Mutations in a minibinder designed against a WYL domain-containing protein

The target was a WYL domain-containing protein from unclassified Candidatus Bipolaricaulota.

Target sequence: MYQEIREPIDALVIYRRGAPHPLLRSFRWKQHRYDVTETNLVHPKRVGETVILCYAVSCGSDHFDIRFDTSRNQWRLEALDTSR

Starting binder sequence: DDKVRLHLSIPDATSDADEIAEMILDVLVDEFGLDEDEKEELKDQLKKAIKAALSKIDDDDGDGGRAHINFEFDKKTKTFDPYPPDD

Computed backbone of the complex, before any changes:
């Protein structure tokens, strides 16, 4: 089931030397903790003067579209697609 | 490399410092293989850093602020080097 959320989240990010982008390791939304099991895609998107990093991640069988606003230093859950 | 940077972004003041500390500790155990003694030593440092960051979100705006917590974790010594976030 696909849902548009568009809400800020608590995000834990790891920066590793040599990595092309920050590694989103875990996040919390609605008091639930989600551990990222796979980062399927990370790509930049230019919106006006800002760059948004778009993360397509999996937590088990659920898929999340998460965005990092580099100008606001803010992580948001844009959408999720649950297997149920 | 011996050091890794961790960034924690907390968008509102309703987050529980103890739960956040546990999330970070679980990640460190998984990523770097901490033993129980190392985990316990880091627990106090982490809780203090998170509580300090959350106190900066106090009721100035009343609708929740954002906290950004940045550390370098040294994989050899299993210690944090906290540094102030950029504005």
């Amino acid at each position: 089931m696909y849902q548009e959320i568009r809400e800020p989240i608590d995000a834990l990010v790891i920066y590793r030397r040599g990595a092309p982008h920050p590694l989103l390791r875990s996040f919390r939304w609605k008091q639930h903790r989600y551990d990222v099991t796979e980062t399927n895609l990370v790509h930049p998107k230019r919106v006006g003067e800002t760059v948004i990093l778009c993360y397509a991640v999996s937590c088990g069988s659920d898929h999340f579209d998460i965005r990092f606003d580099t100008s606001r230093n803010q992580w948001r859950l844009e959408a999720l697609d649950t297997s149920r | 490399d011996d050091k890794v940077r961790l960034h924690l972004s907390i968008p509102d003041a309703t987050s529980d410092a103890d739960e956040i500390a546990e999330m970070i500790l679980d990640v460190l155990v998984d990523e770097f293989g901490l033993d129980e003694d190392e985990k316990e030593e880091l627990k106090d440092q982490l809780k203090k850093a998170i509580k300090a960051a959350l106190s900066k979100i106090d009721d100035d705006d009343g609708d929740g602020g954002r906290a950004h917590i940045n550390f370098e974790f040294d994989k050899k010594t299993k210690t944090f080097d906290p540094y102030p976030p950029d504005d």

Every structure and binding outcome described here was predicted computationally rather than measured.

In trial 1, the binder carrying L6H/E19R/M23Q was predicted to bind far worse than the baseline (the best design so far, here the starting binder). Binder Leu6 had rested against target Ile14, Glu19 had formed a salt bridge with target Arg28, and Met23 had lain among target Leu12, Ser26, Arg28 and Arg33. The variant could not be placed reliably on the target. Two nonpolar side chains became polar and a favorable charge was reversed, so any of the three mutations may have contributed.

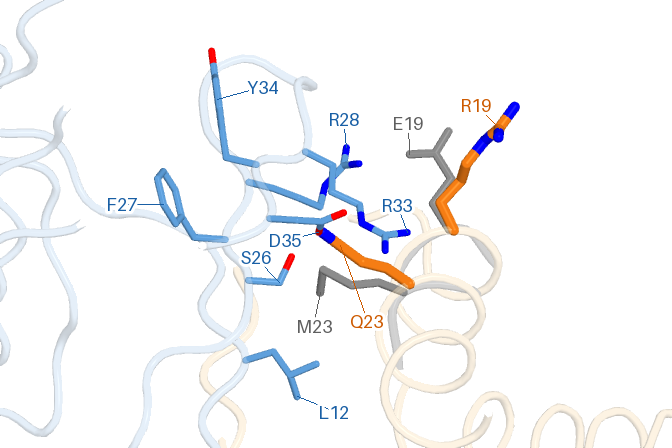
M23Q and E19R laid onto the earlier pose near target Leu12, Arg28 and Arg33, with old side chains in gray, new ones in orange and target residues in blue. Dashes in these pictures mark polar contacts in a single prediction; some don't hold up in repeat predictions, and the text doesn't count them.

In trial 2, modeling suggested that, upon D1E, the binder retained its affinity for the target. The salt bridge from its N-terminal Asp1 to target Arg17 disappeared, and the longer glutamate found no lasting partner, while binder Arg66 gained a contact with target Gln74. The terminal charge pair therefore seemed dispensable. The baseline was unchanged.

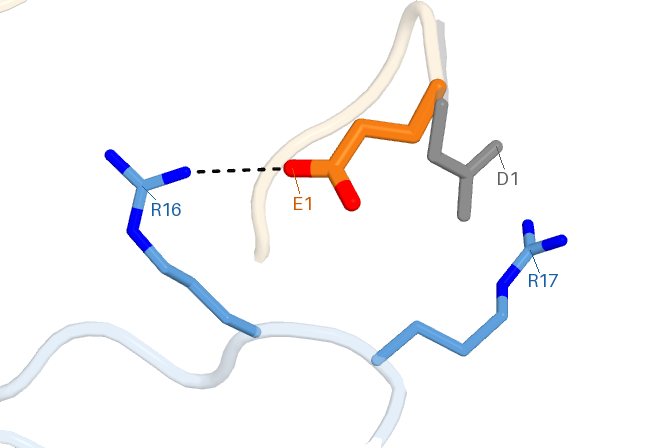
D1E with target Arg16 and Arg17.

For L8I, in trial 3, predicted binding to the target was steady. Position 8 lay in the binder's first strand, which paired with a target strand through backbone hydrogen bonds. Isoleucine touched target Leu12 just as leucine had, consistent with their equal size and nonpolar character. The baseline kept Leu8.

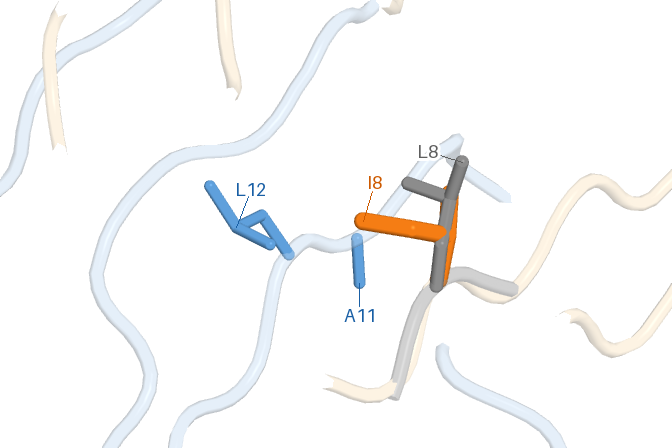
L8I with target Ala11 and Leu12.

When H68R was introduced in trial 4, binding was expected to stay about the same. His68, in the binder's second strand, had leaned against target Asn73, whereas arginine only grazed it. That contact apparently contributed little in this design. The mutation was not kept.

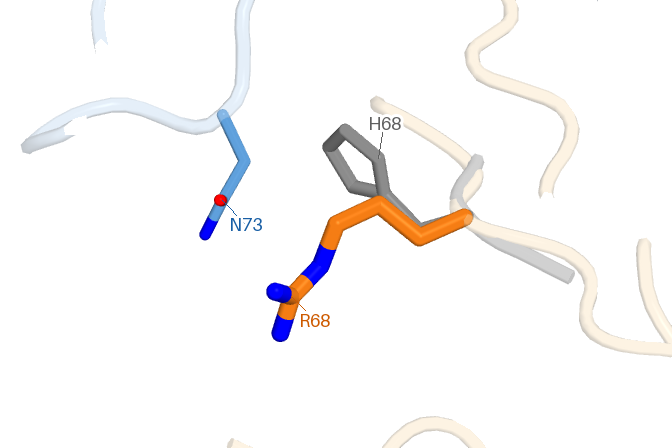
H68R with target Asn73.

Carrying D30S, the binder of trial 5 was predicted to bind like the baseline, which remained in place. Asp30, in the binder's first helix, had formed a salt bridge with target Arg25, and the uncharged serine hardly reached that residue. Neighboring binder Glu31 also paired with Arg25 in the baseline, which may have made Asp30 redundant.

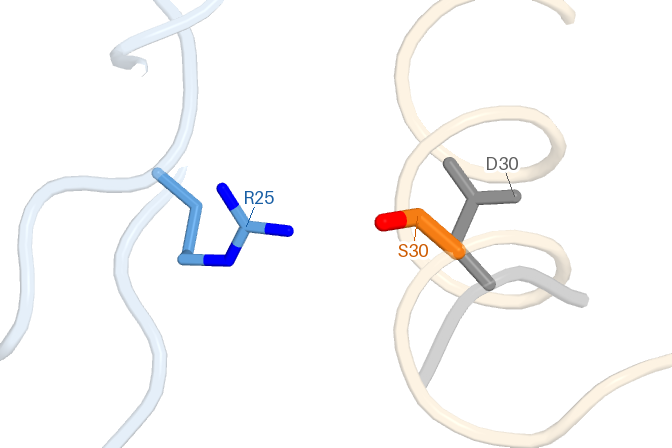
D30S with target Arg25.

Modeling of trial 6 suggested that, upon H7N, the binder gained affinity for the target. Like histidine, asparagine at this first-strand position made a backbone hydrogen bond with target Val13 and lay against target Tyr15. The difference appeared elsewhere, as binder His68 acquired a hydrogen bond to the backbone of target Asn73. The smaller side chain may have let the binder settle into a position that allowed this bond. H7N was carried into the baseline.

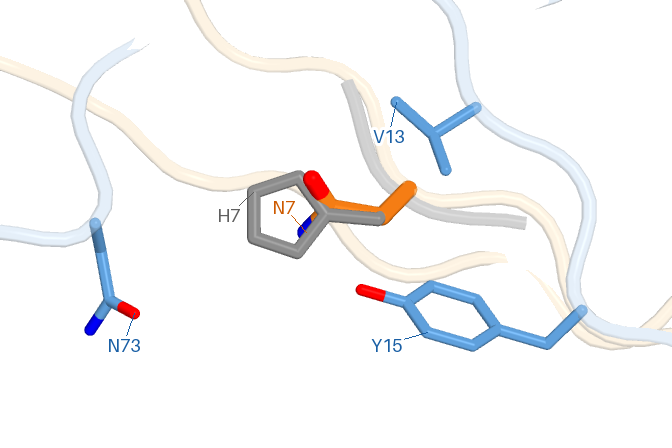
H7N with target Val13, Tyr15 and Asn73.

For S9R, in trial 7, predicted binding was far lower. Binder Ser9 had shared a backbone hydrogen bond with target Ala11, and with arginine no dependable binding arrangement emerged. Because arginine could in principle make the same backbone bond, the likely problem was its side chain, whose bulk or positive charge may not have fitted beside the paired strands. Ser9 was retained.

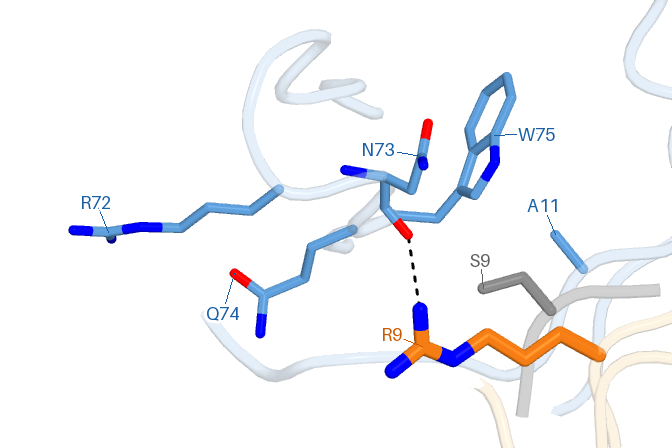
S9R with target Ala11, Arg72, Asn73, Gln74 and Trp75.

When S15N was introduced in trial 8, binding was expected to weaken. Ser15, in the loop after the binder's first strand, had hydrogen-bonded to target Asp10. Asparagine made no persistent contact, and binder Pro11 lost touch with target Pro8. Although an amide can also donate hydrogen bonds, the short serine hydroxyl seemed better placed to meet this carboxylate. The baseline stood.

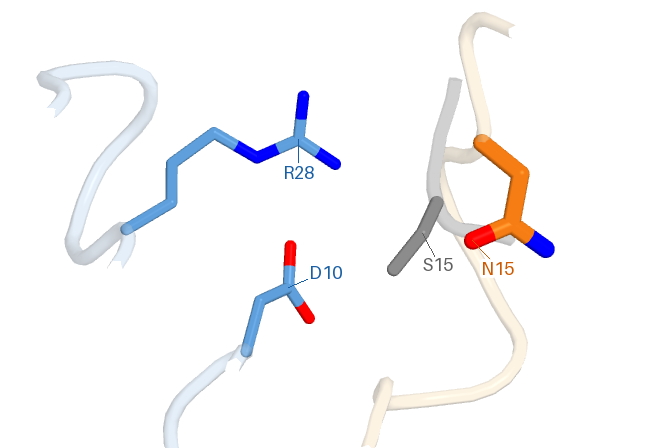
S15N with target Asp10 and Arg28.

Carrying H68T, the binder of trial 9 was predicted to bind worse than the baseline. Threonine, probably too short to reach, lost both the hydrogen bond and the packing of His68 with target Asn73. Binder Met23 also parted from target Phe27. Arginine had been tolerated at position 68, but that was before H7N brought the hydrogen bond, so the histidine may have become more valuable since. It was retained.

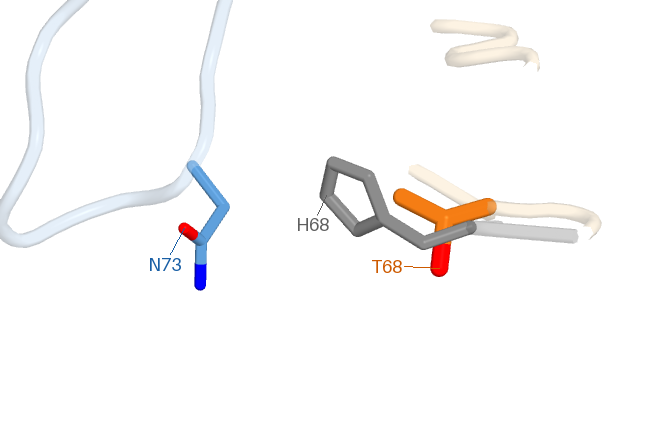
H68T with target Asn73.

Modeling of trial 10 suggested that, upon L8D, the binder lost much of its affinity. Binder Leu8 had only brushed target Ala11 and Leu12 in this baseline, and aspartate similarly brushed target Asp10 and Ala11. Elsewhere, binder Pro11 left target Pro8 and Ile9, and Ser15 lost its bond to target Asp10. New contacts from binder Val4 to target Ile14 and from Arg66 to target Pro8 and Ile9 did not compensate. A negative charge in a nonpolar position near target Asp10 plausibly displaced the adjoining loop. The mutation was discarded.

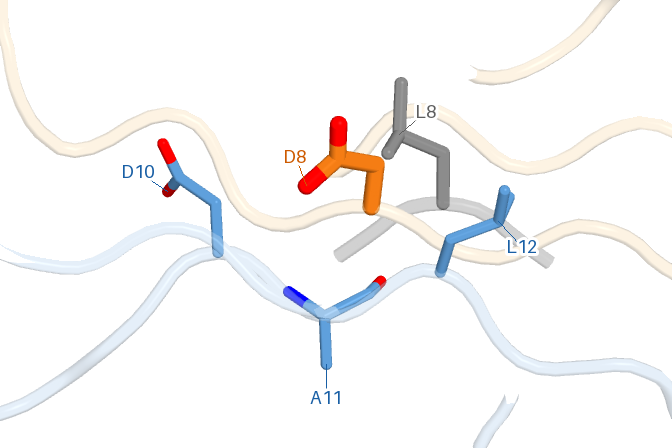
L8D with target Asp10, Ala11 and Leu12.

For L8A, in trial 11, predicted binding was lower, and Leu8 again stayed. Alanine made the same marginal contacts with target Ala11 and Leu12, so the contacts did not explain the decline. Together with the isoleucine and aspartate results, it suggested a need for nonpolar bulk here, perhaps to support the binder's own fold.

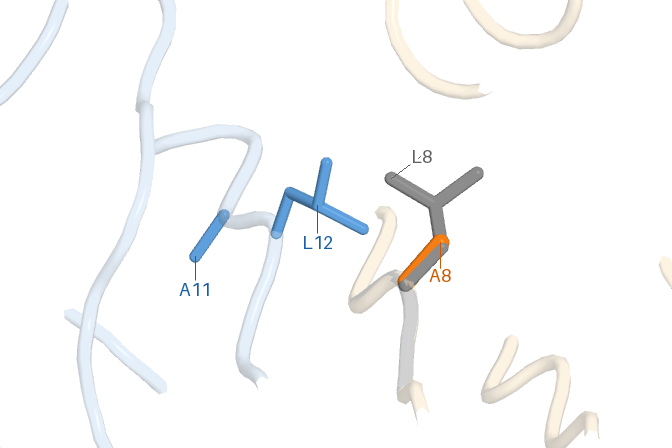
L8A with target Ala11 and Leu12.

When S15R was introduced in trial 12, binding was expected to weaken. Arginine might have paired with target Asp10, but it formed no stable target contact, and the serine hydrogen bond was lost. As with asparagine, geometry seemed to matter more than the mere ability to donate a hydrogen bond. The baseline kept Ser15.

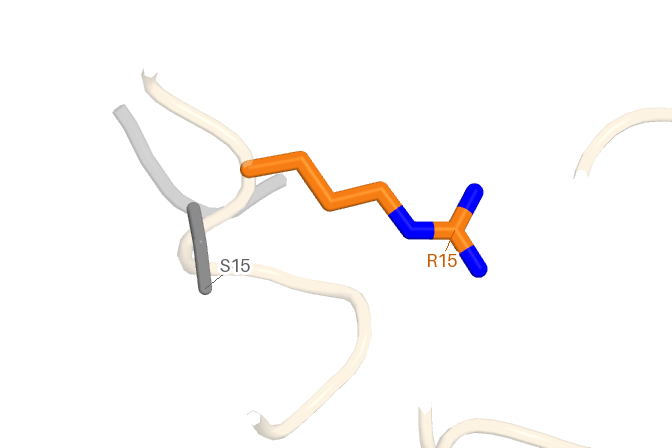
S15R, with the old binder laid onto the new pose and no target residue close enough to be drawn.

Carrying D26L, the binder of trial 13 was predicted to bind worse than the baseline. Asp26, in its first helix, had lain against target Arg33 and formed a salt bridge with it, while leucine scarcely met that residue. Binder Glu19 also lost its packing against target Arg28, and Met23 its contact with target Phe27. Unlike the Asp30 charge pair, this one appeared to help seat the helix, and it was preserved.

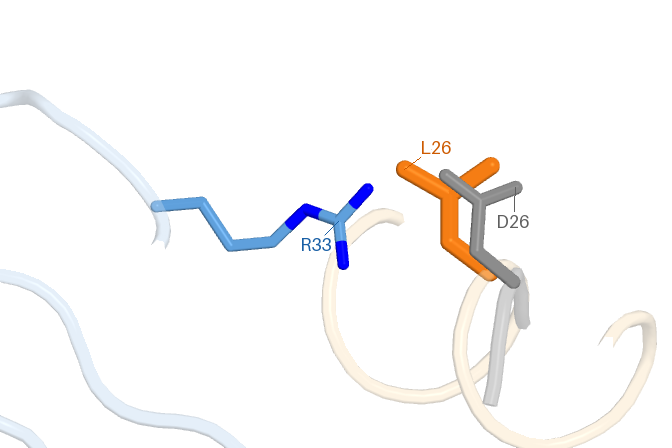
D26L with target Arg33.

Modeling of trial 14 suggested that, upon N7V/M23Y/V27E, the binder lost affinity. It also adopted a different pose. Binder Val7 made its backbone hydrogen bond with target Tyr15 instead of Val13, indicating shifted strand pairing. Tyr23 left the methionine's site at target Ser26, Phe27, Arg28 and Arg33 to lie against Leu12 and Arg25, with hydrogen bonds to Arg25 and Asp35. Binder Glu27 gave up the valine's contact with target Leu12, touching target Leu23 and pairing with Arg25. The new polar bonds evidently did not offset the rearrangement, which could not be assigned to one mutation. None was kept.

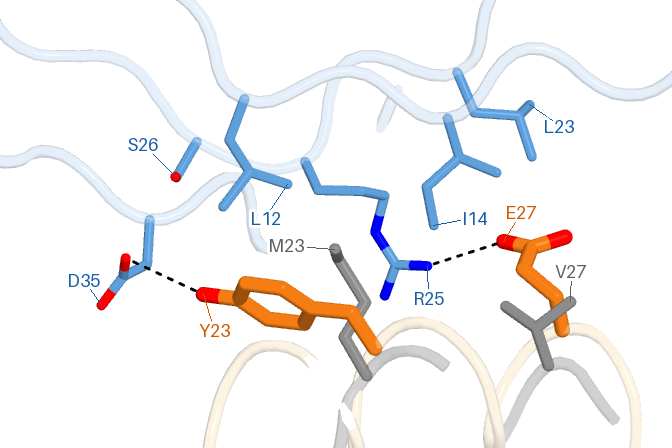
M23Y and V27E, with the old binder laid onto the new pose, near target Leu12, Leu23, Arg25 and Asp35.

For R66H, in trial 15, predicted binding was higher. In this binder loop, both arginine and histidine rested against target Gln74, so the contacts offered no explanation. A compact, mostly neutral ring may simply have suited the site better than a long cation. R66H joined H7N in the baseline.

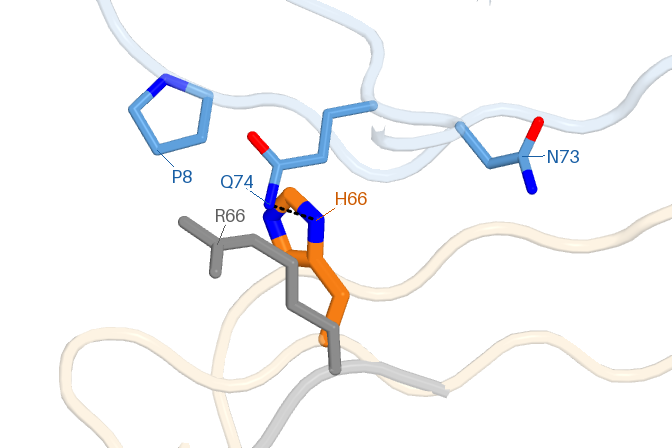
R66H with target Pro8, Asn73 and Gln74.

When V4F/L8M/E19D was introduced in trial 16, binding was expected to stay about the same. Binder Phe4 made fuller contact with target Ile14 than valine had, Met8 reached target Asp10, Ala11 and Leu12, and Asp19 preserved the salt bridge to target Arg28. Binder Leu6 and Met23 also gained contact with target Leu12. However, binder Arg5 lost its packing against target Tyr15 and approached the like-charged target Arg17. Gains and losses may have canceled, and the baseline was unchanged.

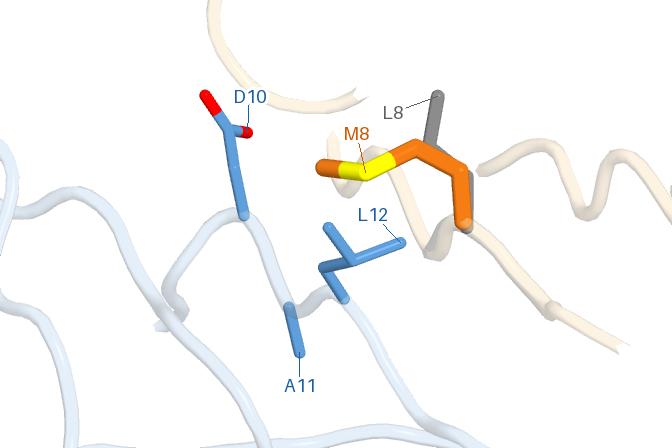
L8M with target Asp10, Ala11 and Leu12.

Carrying I20L/A49M/H66R, the binder of trial 17 was predicted to bind better than the baseline and replaced it. In the first helix, Leu20 lay against target Asp10, which isoleucine had only grazed. Position 49, in the second helix, had no consistent target contact before or after, and the restored Arg66 still met target Gln74. Binder Leu8 and Met23 gained contact with target Leu12, and Val27 with target Ile14, while Met23 left target Phe27 and Glu31 lost its salt bridge to target Arg25. Closer nonpolar packing may have been responsible. Since H66R merely undid an earlier gain, the benefit probably came from I20L, A49M or both.

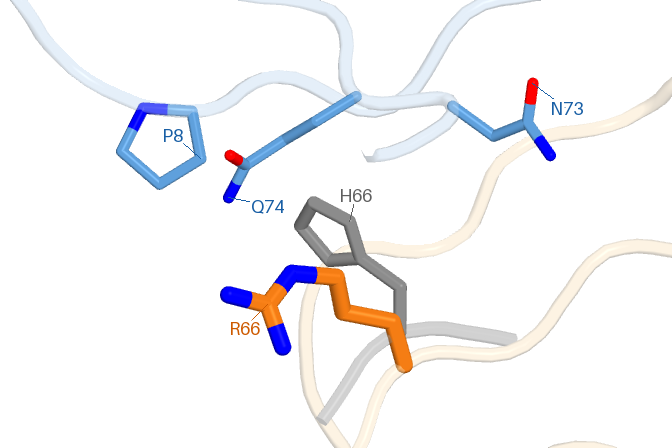
H66R with target Pro8, Asn73 and Gln74.

Modeling of trial 18 suggested that, upon M23E, the binder lost much of its affinity. Glutamate formed a salt bridge with target Arg28 and still touched Arg33, but gave up the methionine's contacts with target Leu12 and Ser26. Binder Pro11 separated from target Pro8 and Ile9, and Ser15 from target Asp10. Further salt bridges, from binder Glu31 to target Arg25 and Arg66 to target Asp10, did not make up the loss. Despite the surrounding arginines, this site appeared to need a flexible nonpolar side chain, and Met23 was retained.

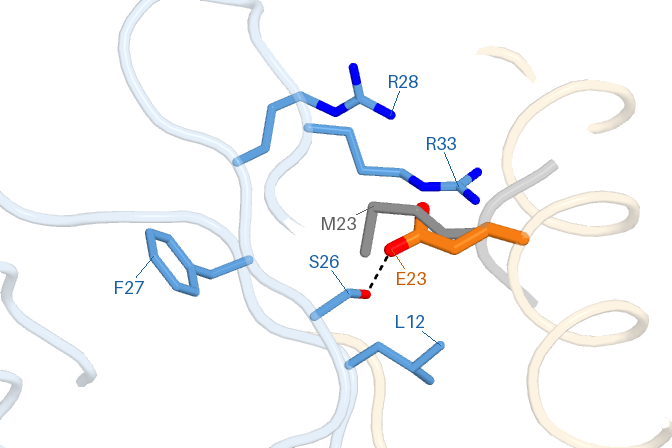
M23E with target Leu12, Ser26, Phe27, Arg28 and Arg33.

The best design overall was that of trial 17, which differed from the start by H7N/I20L/A49M. It was predicted to bind far better than the starting binder, with a confidently modeled interface.

Final binder sequence: DDKVRLNLSIPDATSDADELAEMILDVLVDEFGLDEDEKEELKDQLKKMIKAALSKIDDDDGDGGRAHINFEFDKKTKTFDPYPPDD

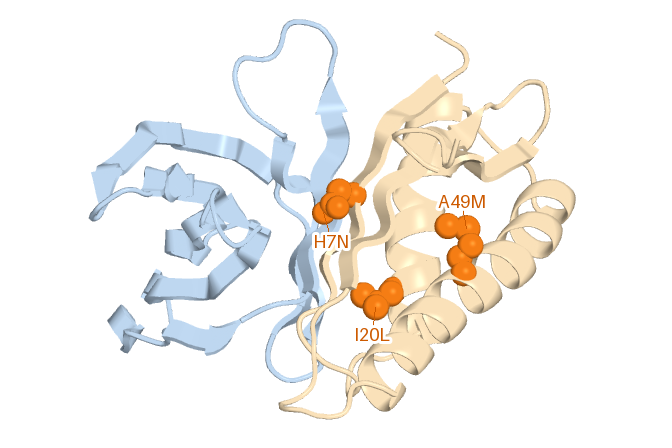
The final complex, with the target in pale blue, the binder in pale orange and side chains that differ from the start as orange spheres.

The predictions favored a binder whose strand paired through residues 5, 7 and 9 with the backbone of target Tyr15, Val13 and Ala11, with asparagine preferred over histidine at position 7 and serine over arginine at 9. Target Leu12 and Ile14 were covered by nonpolar binder residues Leu6, Leu8, Met23, Ile24 and Val27. Of these, position 8 needed a sizeable hydrophobic side chain, and position 23 did best with methionine. Around target Asp10, the favored arrangement combined binder Pro11, the short hydrogen-bond donor Ser15 and Leu20. Acidic residues at binder positions 19 and 26 matched target Arg28 and Arg33, and His68 supplied a hydrogen bond to target Asn73, whereas the salt bridges of Asp1 and Asp30 were individually expendable.

The models argued against negative charge at binder positions 8 and 23, alanine at 8, arginine at 9, longer side chains at 15, a nonpolar replacement at 26 and a short one at 68. They did not reward new salt bridges that came at the expense of nonpolar packing or the original strand pairing.